Q: The target is a bacterial transcriptional regulator of the MarR family.

Target sequence: MKYSIPTAANDPAVAAYVKLIRTAEALHAEVTRGLTAEGLTASQFSTLKVLRMRGPLPQRDIANYLLKTGANVTMVVDNLESRELVKRTRDTADRRIVTVSLTPEGERLFDLVYPPHLERIRLAMKGLDEEGCGDLTSLLSQLHTTIAEPLCVATGTEEPLVLRTAS

Starting minibinder: MTQKEKFEKFDRGLREYVKDMGLSQDQIDEIRDNLFEAKFLMGKEAFYKAAKINGFTRKQATAILKFAQ

In silico complex, binder last:
């Protein structure tokens, strides 16, 4: 008889992976529902946020920022521009570069929706106290670091340094 | 100072301050984003809370905060 294939029922790593994904999806859905009520998709909000934080950016940099979400940056920026929340400007030195910036209305809208958005996140996380949130952050930071680093070259002397940030 | 200049000043100051702490570039990027957002959008008290979550002492957080002035 062959050994069992690893599953959520018999492998702690698989169980943790499944729980993490399902929990992340539930949190995202809850937070996104609030954004929809304010007239924004998650990708539109993220675009406004990065522009609010970093100032004007080339559209290609916004695309790189959104790449992991699967969002089409052209459609997102087109929509925001059509709503006069962002503005495209062609760079005078290199006309192939299109810079995206917030309009005053885009800045005002972001500043209006950001505090309620943050409160929805806080309420969604209410099942964990401050220490629980800290422990979760530490575990996820550790996991994220090992995903990003190639292990096949490491000899054990280049272990991730997540433990320093966890203390 | 423009928002871009504020972000770039904070980014440079933070990276120099933590350069010998054994952090990866991805870890530094995440810390930068969390601390800058906390200070700029939520205020000084949120900044100190975010710094504590990221493992900085209050003295270290005070030093880093100067880059967001």
């Amino acid at each position: 008889m062959k050994y069992s294939i690893p599953t959520a029922a018999n492998d702690p790593a698989v169980a943790a992976y499944v729980k993490l994904i399902r929990t992340a999806e539930a949190l995202h859905a809850e937070v996104t529902r609030g954004l929809t009520a304010e007239g924004l998709t998650a990708s539109q909000f993220s675009t406004l946020k990065v522009l609010r934080m970093r100032g004007p950016l080339p559209q290609r940099d916004i695309a790189n920022y959104l790449l992991k979400t699967g969002a089409n940056v052209t459609m997102v920026v087109d929509n925001l521009e059509s709503r006069e929340l962002v503005k495209r400007t062609r760079d005078t030195a290199d006309r192939r570069i299109v810079t995206v910036s917030l309009t005053p209305e885009g800045e005002r809208l972001f500043d209006l929706v950001y505090p309620p958005h943050l409160e929805r996140i806080r309420l969604a996380m209410k099942g964990l106290d401050e220490e629980g949130c800290g422990d979760l952050t530490s575990l996820l930071s550790q996991l994220h670091t090992t995903i990003a680093e190639p292990l096949c070259v490491a000899t054990g002397t280049e272990e991730p340094l997540v433990l320093r940030t966890a203390s | 100072m423009t928002q871009k200049e504020k972000f770039e000043k904070f980014d440079r100051g933070l990276r120099e301050y933590v350069k010998d702490m054994g952090l990866s570039q991805d870890q530094i990027d995440e810390i930068r984003d969390n601390l800058f957002e906390a200070k700029f959008l939520m205020g000084k008290e949120a900044f100190y809370k975010a710094a504590k979550i990221n493992g900085f002492t209050r003295k270290q957080a005070t030093a880093i905060l100067k880059f967001a002035q």

A: All structures and binding effects here are computed estimates, and only experiments could confirm them.

Q: What happens with L41S and I53W in the first round?

A: The pair is predicted to be deleterious. In binder helix 2, Leu41 rests against the target's Met53, Phe110 and Tyr114, whereas the small, polar serine only grazes Met53 and Tyr114. In helix 3, binder Ile53 skims the target's Thr137, while tryptophan lies against Cys133 and Gly134, and the binder repositions. Lost hydrophobic contact at 41 is a plausible cause, but the two replacements cannot be separated.

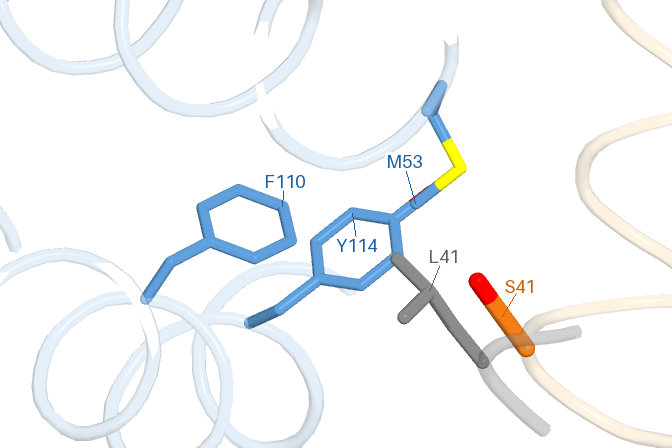
L41S near the target's Met53, Phe110 and Tyr114, with the old side chain in gray, the new one in orange and target residues in blue. Throughout, dashed lines are the polar contacts of just the one model drawn; only those that persist from model to model count as bonds in the text.

Q: How do E30P and F40M fare?

A: They are computed to be unfavorable. Both lie in binder helix 2. Phe40 leans on the target's Arg52, but methionine meets Met53 instead as the binder moves. Position 30 has no lasting contact with either side chain, although proline could strain the helix, so the loss need not come from methionine.

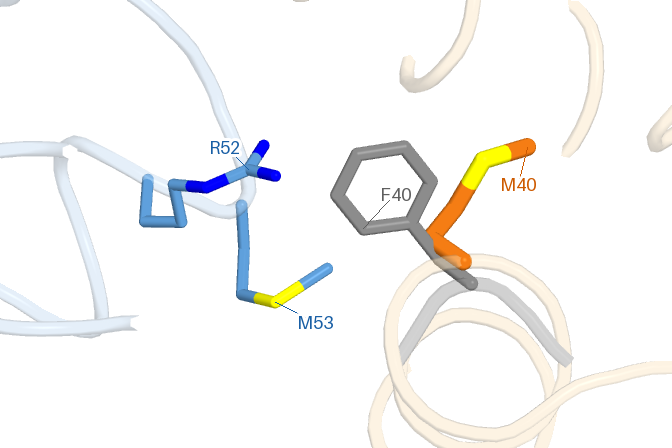
F40M with the target's Arg52 and Met53.

Q: What about Q27T alone?

A: It is predicted to be neutral. Binder Gln27, early in helix 2, brushes the target's Thr145, Leu161 and Val162, and the shorter threonine brushes only Thr145. Binder Met42 also loses its contact with the target's Leu118. These contacts seem to matter little here, and the starting design remains the current lead.

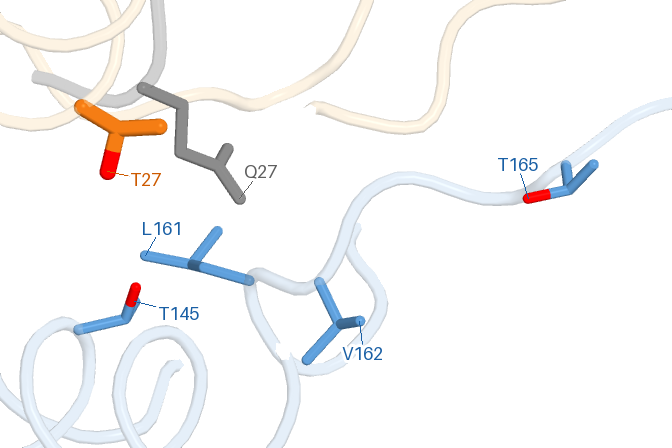
Q27T with the target's Thr145, Leu161, Val162 and Thr165.

Q: And E37K with L41F?

A: These are predicted to destabilize the complex greatly, and no reliable arrangement emerges. In the current lead, Glu37 of helix 2 forms a salt bridge with the target's Lys49, hydrogen-bonds to Tyr114 and lies against both, as well as Met53. Lysine would put a positive charge beside Lys49, while phenylalanine might crowd the space that Leu41 fills. Either could be responsible.

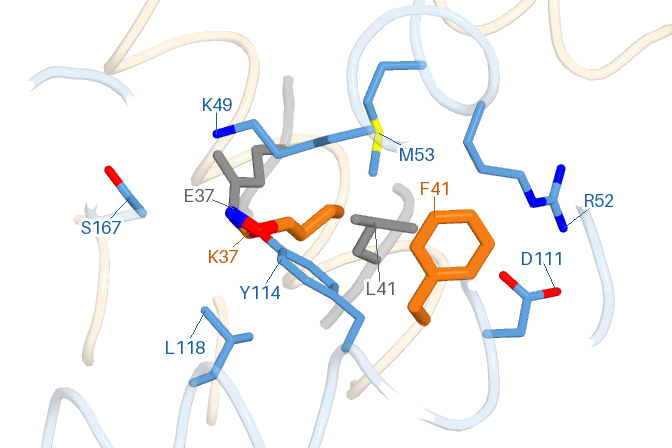
E37K and L41F amid target residues including Lys49, Met53 and Tyr114.

Q: What do D26P and L41Q do?

A: The computed effect is strongly unfavorable, leaving the binder's placement uncertain. Binder Asp26, near the start of helix 2, has no stable target partner to lose, though proline could alter the backbone. Glutamine at 41 would bring a polar amide to the largely hydrophobic patch of the target's Met53, Phe110 and Tyr114, which may be the larger cost.

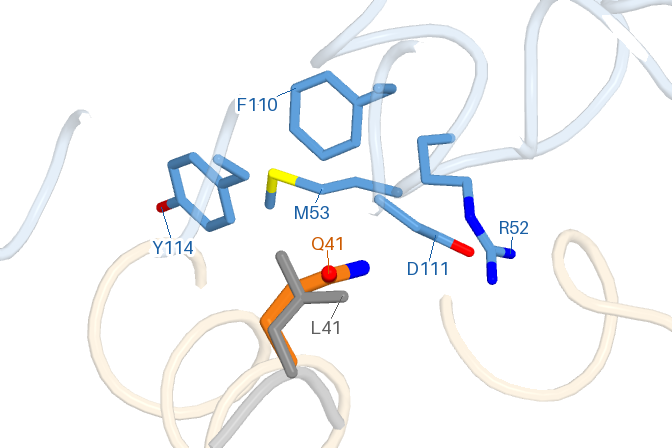
L41Q with target residues including Met53, Phe110 and Tyr114.

Q: How does S24P with F40S turn out?

A: It is predicted to be deleterious. Ser24, in the binder loop before helix 2, lightly touches the target's Glu149, while proline settles against Thr145. Binder Asp26 also gains a hydrogen bond to the target's His144. Serine at 40, however, gives up the Arg52 contact and finds no other. The gains may not make up for losing that large side chain.

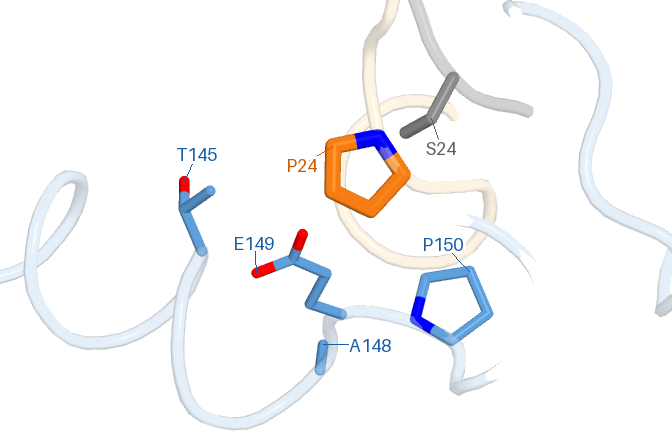
S24P with the target's Thr145, Ala148, Glu149 and Pro150.

Q: What is the result of M21F and E37Y?

A: A large destabilization of the complex is predicted, with no dependable docking. Met21, in a binder loop, hydrogen-bonds to the target's Arg164 through its backbone, which phenylalanine could in principle also do. Tyrosine at 37 is bulky and uncharged, so it cannot keep the salt bridge to the target's Lys49. That makes it the likelier culprit, though it is not tested alone.

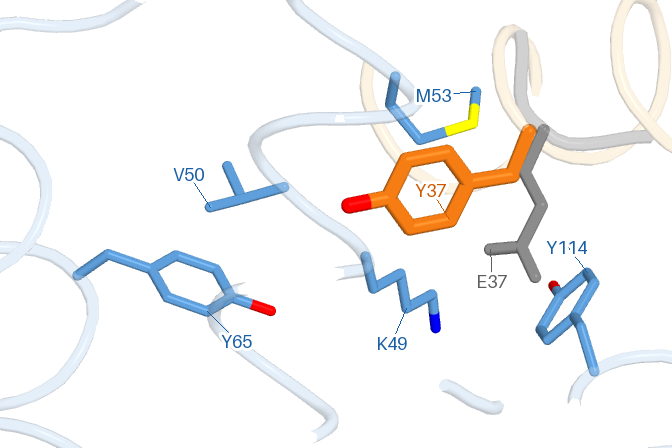
E37Y with target residues including Lys49, Met53 and Tyr114.

Q: What follows from F7L and S24R?

A: They are computed to be highly unfavorable, and the binder finds no convincing position. Phe7 in binder helix 1 lies against the target's Arg54, and leucine lacks the aromatic face that suits an arginine neighbor. Arginine at 24 might be expected to suit the target's nearby Glu149, but it is much larger than serine. The contacts do not settle which replacement does the harm.

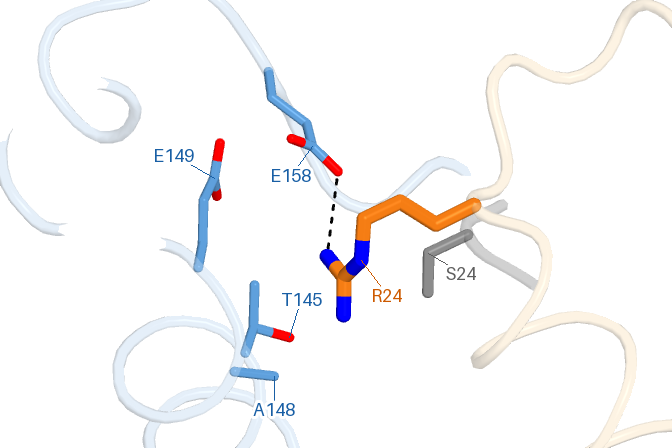
S24R with the target's Thr145, Ala148, Glu149 and Glu158.

Q: And the combination of E30S and E37P?

A: It is predicted to be severely deleterious, without a trustworthy bound structure. Binder Glu30 has no persistent target contact to give up. Proline at 37 would remove the bonds to the target's Lys49 and Tyr114, and it could also kink helix 2 in the middle of its binding face.

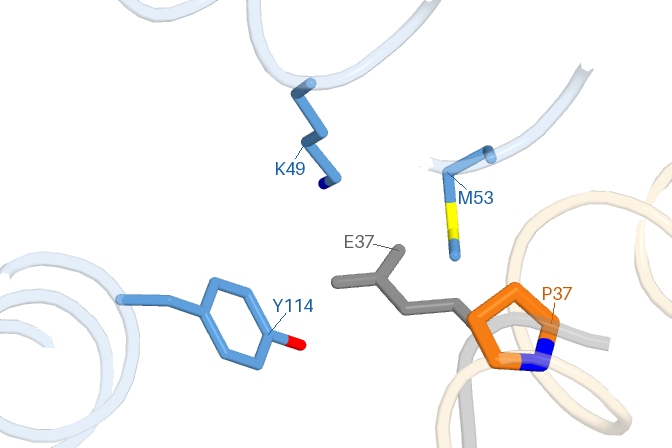
E37P, with the variant laid onto the earlier design's pose, beside the target's Lys49, Met53 and Tyr114.

Q: Does D26Q change anything?

A: Its predicted effect is neutral. Where binder Asp26 has no regular partner, the longer glutamine hydrogen-bonds to the target's His144, and the binder adjusts its position. An exposed hydrogen bond competes with water, which may explain why it adds so little. The current lead is unchanged.

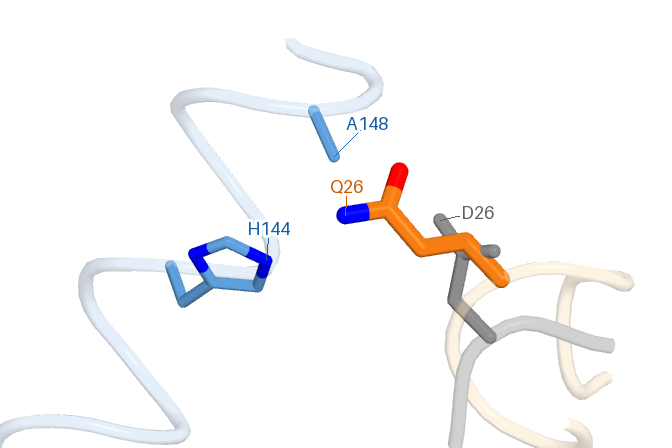
D26Q with the target's His144 and Ala148.

Q: What about F36M with E37W?

A: Together they are predicted to destabilize the complex sharply, and no credible binding mode results. Phe36 in binder helix 2 sits against the target's Met53, and methionine would trade its rigid ring for a flexible chain. Tryptophan at 37 would add bulk and remove the charge that pairs with the target's Lys49. Every variant lacking Glu37 fares this badly, which suggests that it is an anchor, although each carries a second replacement.

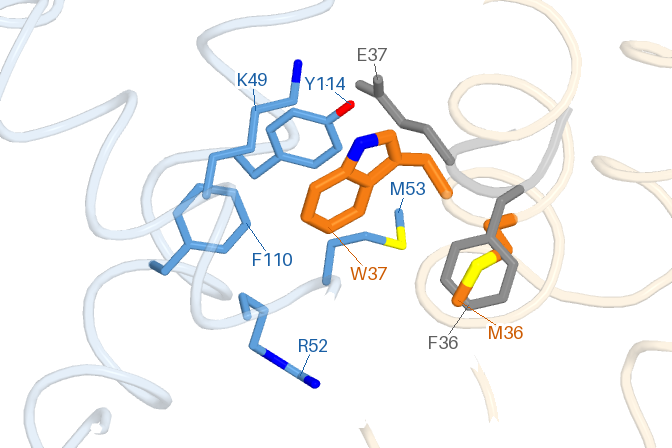
E37W and F36M with target residues including Lys49, Met53 and Tyr114.

Q: How do M21R and T57S compare with the current lead?

A: They are predicted to be beneficial, and this design becomes the current lead. Both positions are in binder loops. With arginine at 21, the backbone hydrogen bond to the target's Arg164 disappears and nothing takes its place. Neither threonine nor serine at 57 keeps hold of the target. The binder sits differently, but the contacts do not explain the gain.

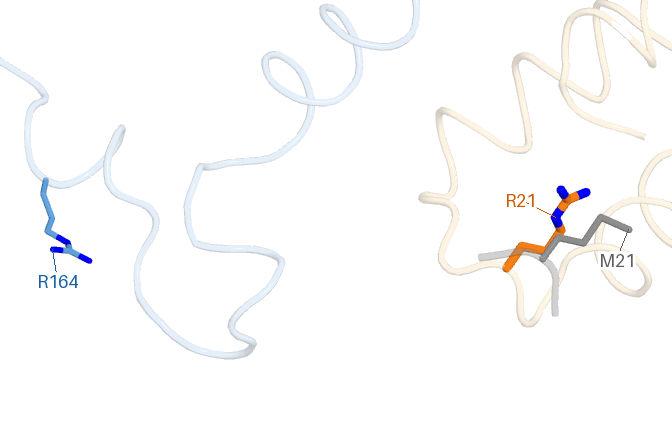
M21R with the target's Arg164.

Q: What happens when F40L and N54H are added?

A: The pair is computed to be favorable and is carried forward in the current lead. Position 40 exchanges phenylalanine's contact with the target's Arg52 for leucine's with Met53, and binder Leu41 picks up Arg52 as the binder resettles. In helix 3, binder Asn54 has no firm partner, while histidine grazes the target's Thr165. Leucine favors helices and may fit Met53 well. However, methionine at 40 also reaches Met53 in a poorer design, so that contact is no guarantee, and neither replacement can take sole credit.

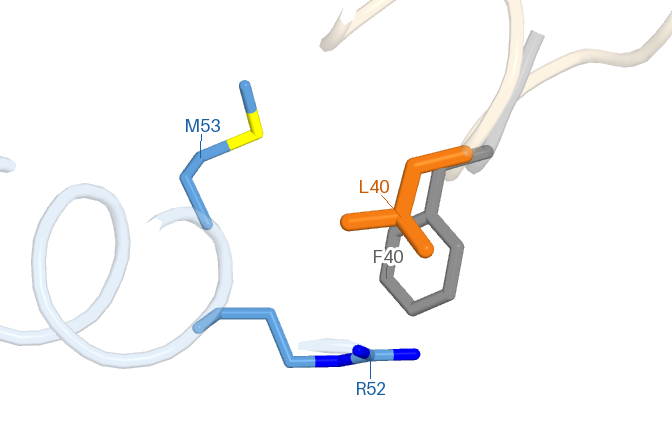
F40L with the target's Arg52 and Met53.

Q: What comes of R21M with M42Q?

A: Overall this is predicted to be neutral, so neither is kept from this round. Restoring methionine at binder position 21 does not restore the bond to the target's Arg164, and like arginine it stays unengaged. In helix 2, binder Met42 lies against the target's Leu118. Glutamine preserves that contact and adds a hydrogen bond to Arg122, with some movement of the binder.

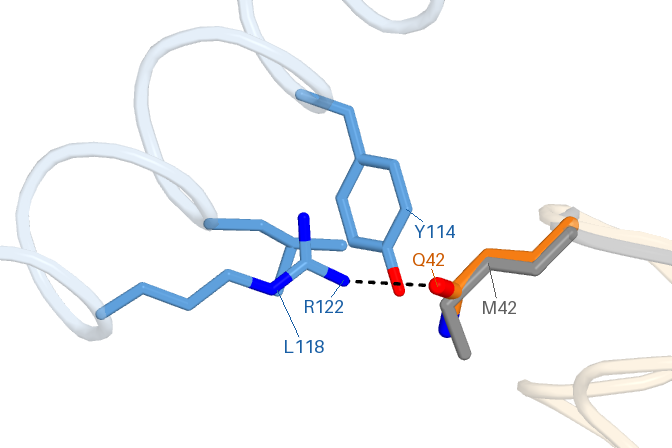
M42Q with the target's Tyr114, Leu118 and Arg122.

Q: And M42Q on its own?

A: It is predicted to stabilize the complex, and it joins the current lead. The binder reorients, and Gln42 hydrogen-bonds to the target's Tyr114 and Arg122 while still resting against Leu118. Glutamine has a reach similar to methionine's, and its amide tip appears to suit these polar neighbors. Since the previous variant differs only at binder position 21, arginine seems preferable to methionine there, despite making no lasting contact.

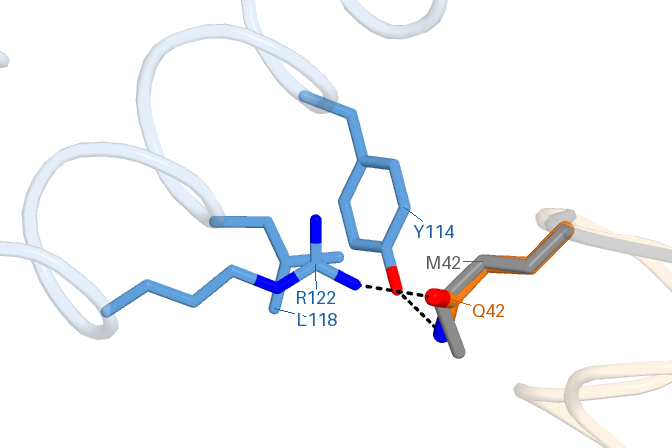
M42Q with the target's Tyr114, Leu118 and Arg122.

Q: What do K4Y and Q27R do?

A: They are computed to be strongly unfavorable and are not kept. Lys4 in binder helix 1 skims the target's Arg54, Gly55 and Pro56, whereas tyrosine skims only Arg54 and Gly55. Arginine at 27 loses glutamine's light touch on the target's Thr145, and the binder is displaced. Such small contact changes do not account for so large a drop.

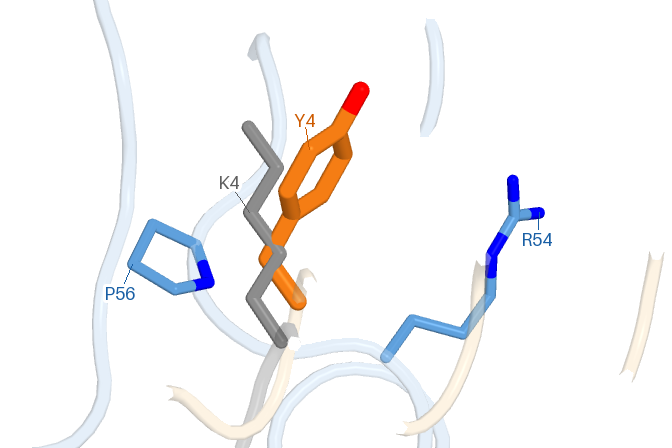
K4Y with the target's Arg54 and Pro56.

Q: Which design is best overall?

A: It is the one carrying M21R, F40L, M42Q, N54H and T57S. It is predicted to be far more favorable than the start, and its interface is modelled with confidence.

Final sequence: MTQKEKFEKFDRGLREYVKDRGLSQDQIDEIRDNLFEAKLLQGKEAFYKAAKIHGFSRKQATAILKFAQ

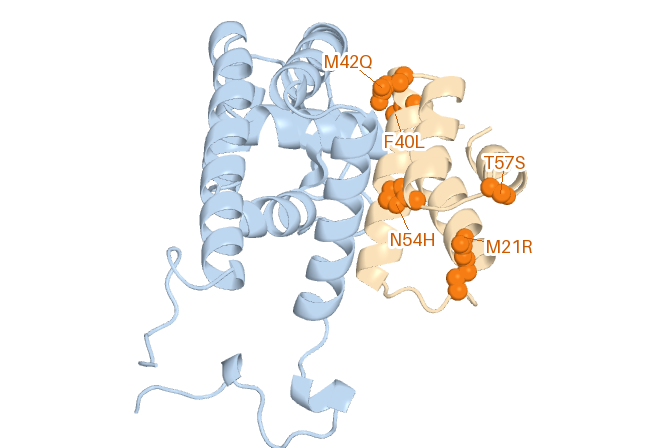
The whole final complex, with the target in pale blue, the binder in pale orange and the side chains that differ from the start as orange spheres.

Q: What does this target want from a binder?

A: The predictions favor an unbroken helix 2 carrying most of the interface. They favor glutamate at binder position 37 for the target's Lys49 and Tyr114, and leucine at 41 against Arg52, Phe110 and Tyr114. Hydrophobic side chains at 36 and 40, here phenylalanine and leucine, cover the target's Met53. The best-isolated gain is glutamine at 42, which combines contact with Leu118 and hydrogen bonds to Tyr114 and Arg122.

The modelled interface also uses binder Gln3, which hydrogen-bonds to the backbone of the target's Met53, and binder Phe7 and Asp33, which meet the target's Arg54 with an aromatic ring and a salt bridge. Binder Arg32 places a like charge near Arg54, but no round tests it. Arginine is favored over methionine at binder position 21 for unclear reasons, while the lone replacements at 26 and 27 make little difference.

The predictions argue against losing the acid at 37, putting polar or bulkier residues at 41, shrinking 40 to serine, and placing proline within helix 2. Those warnings all come from paired replacements, so each remains an inference.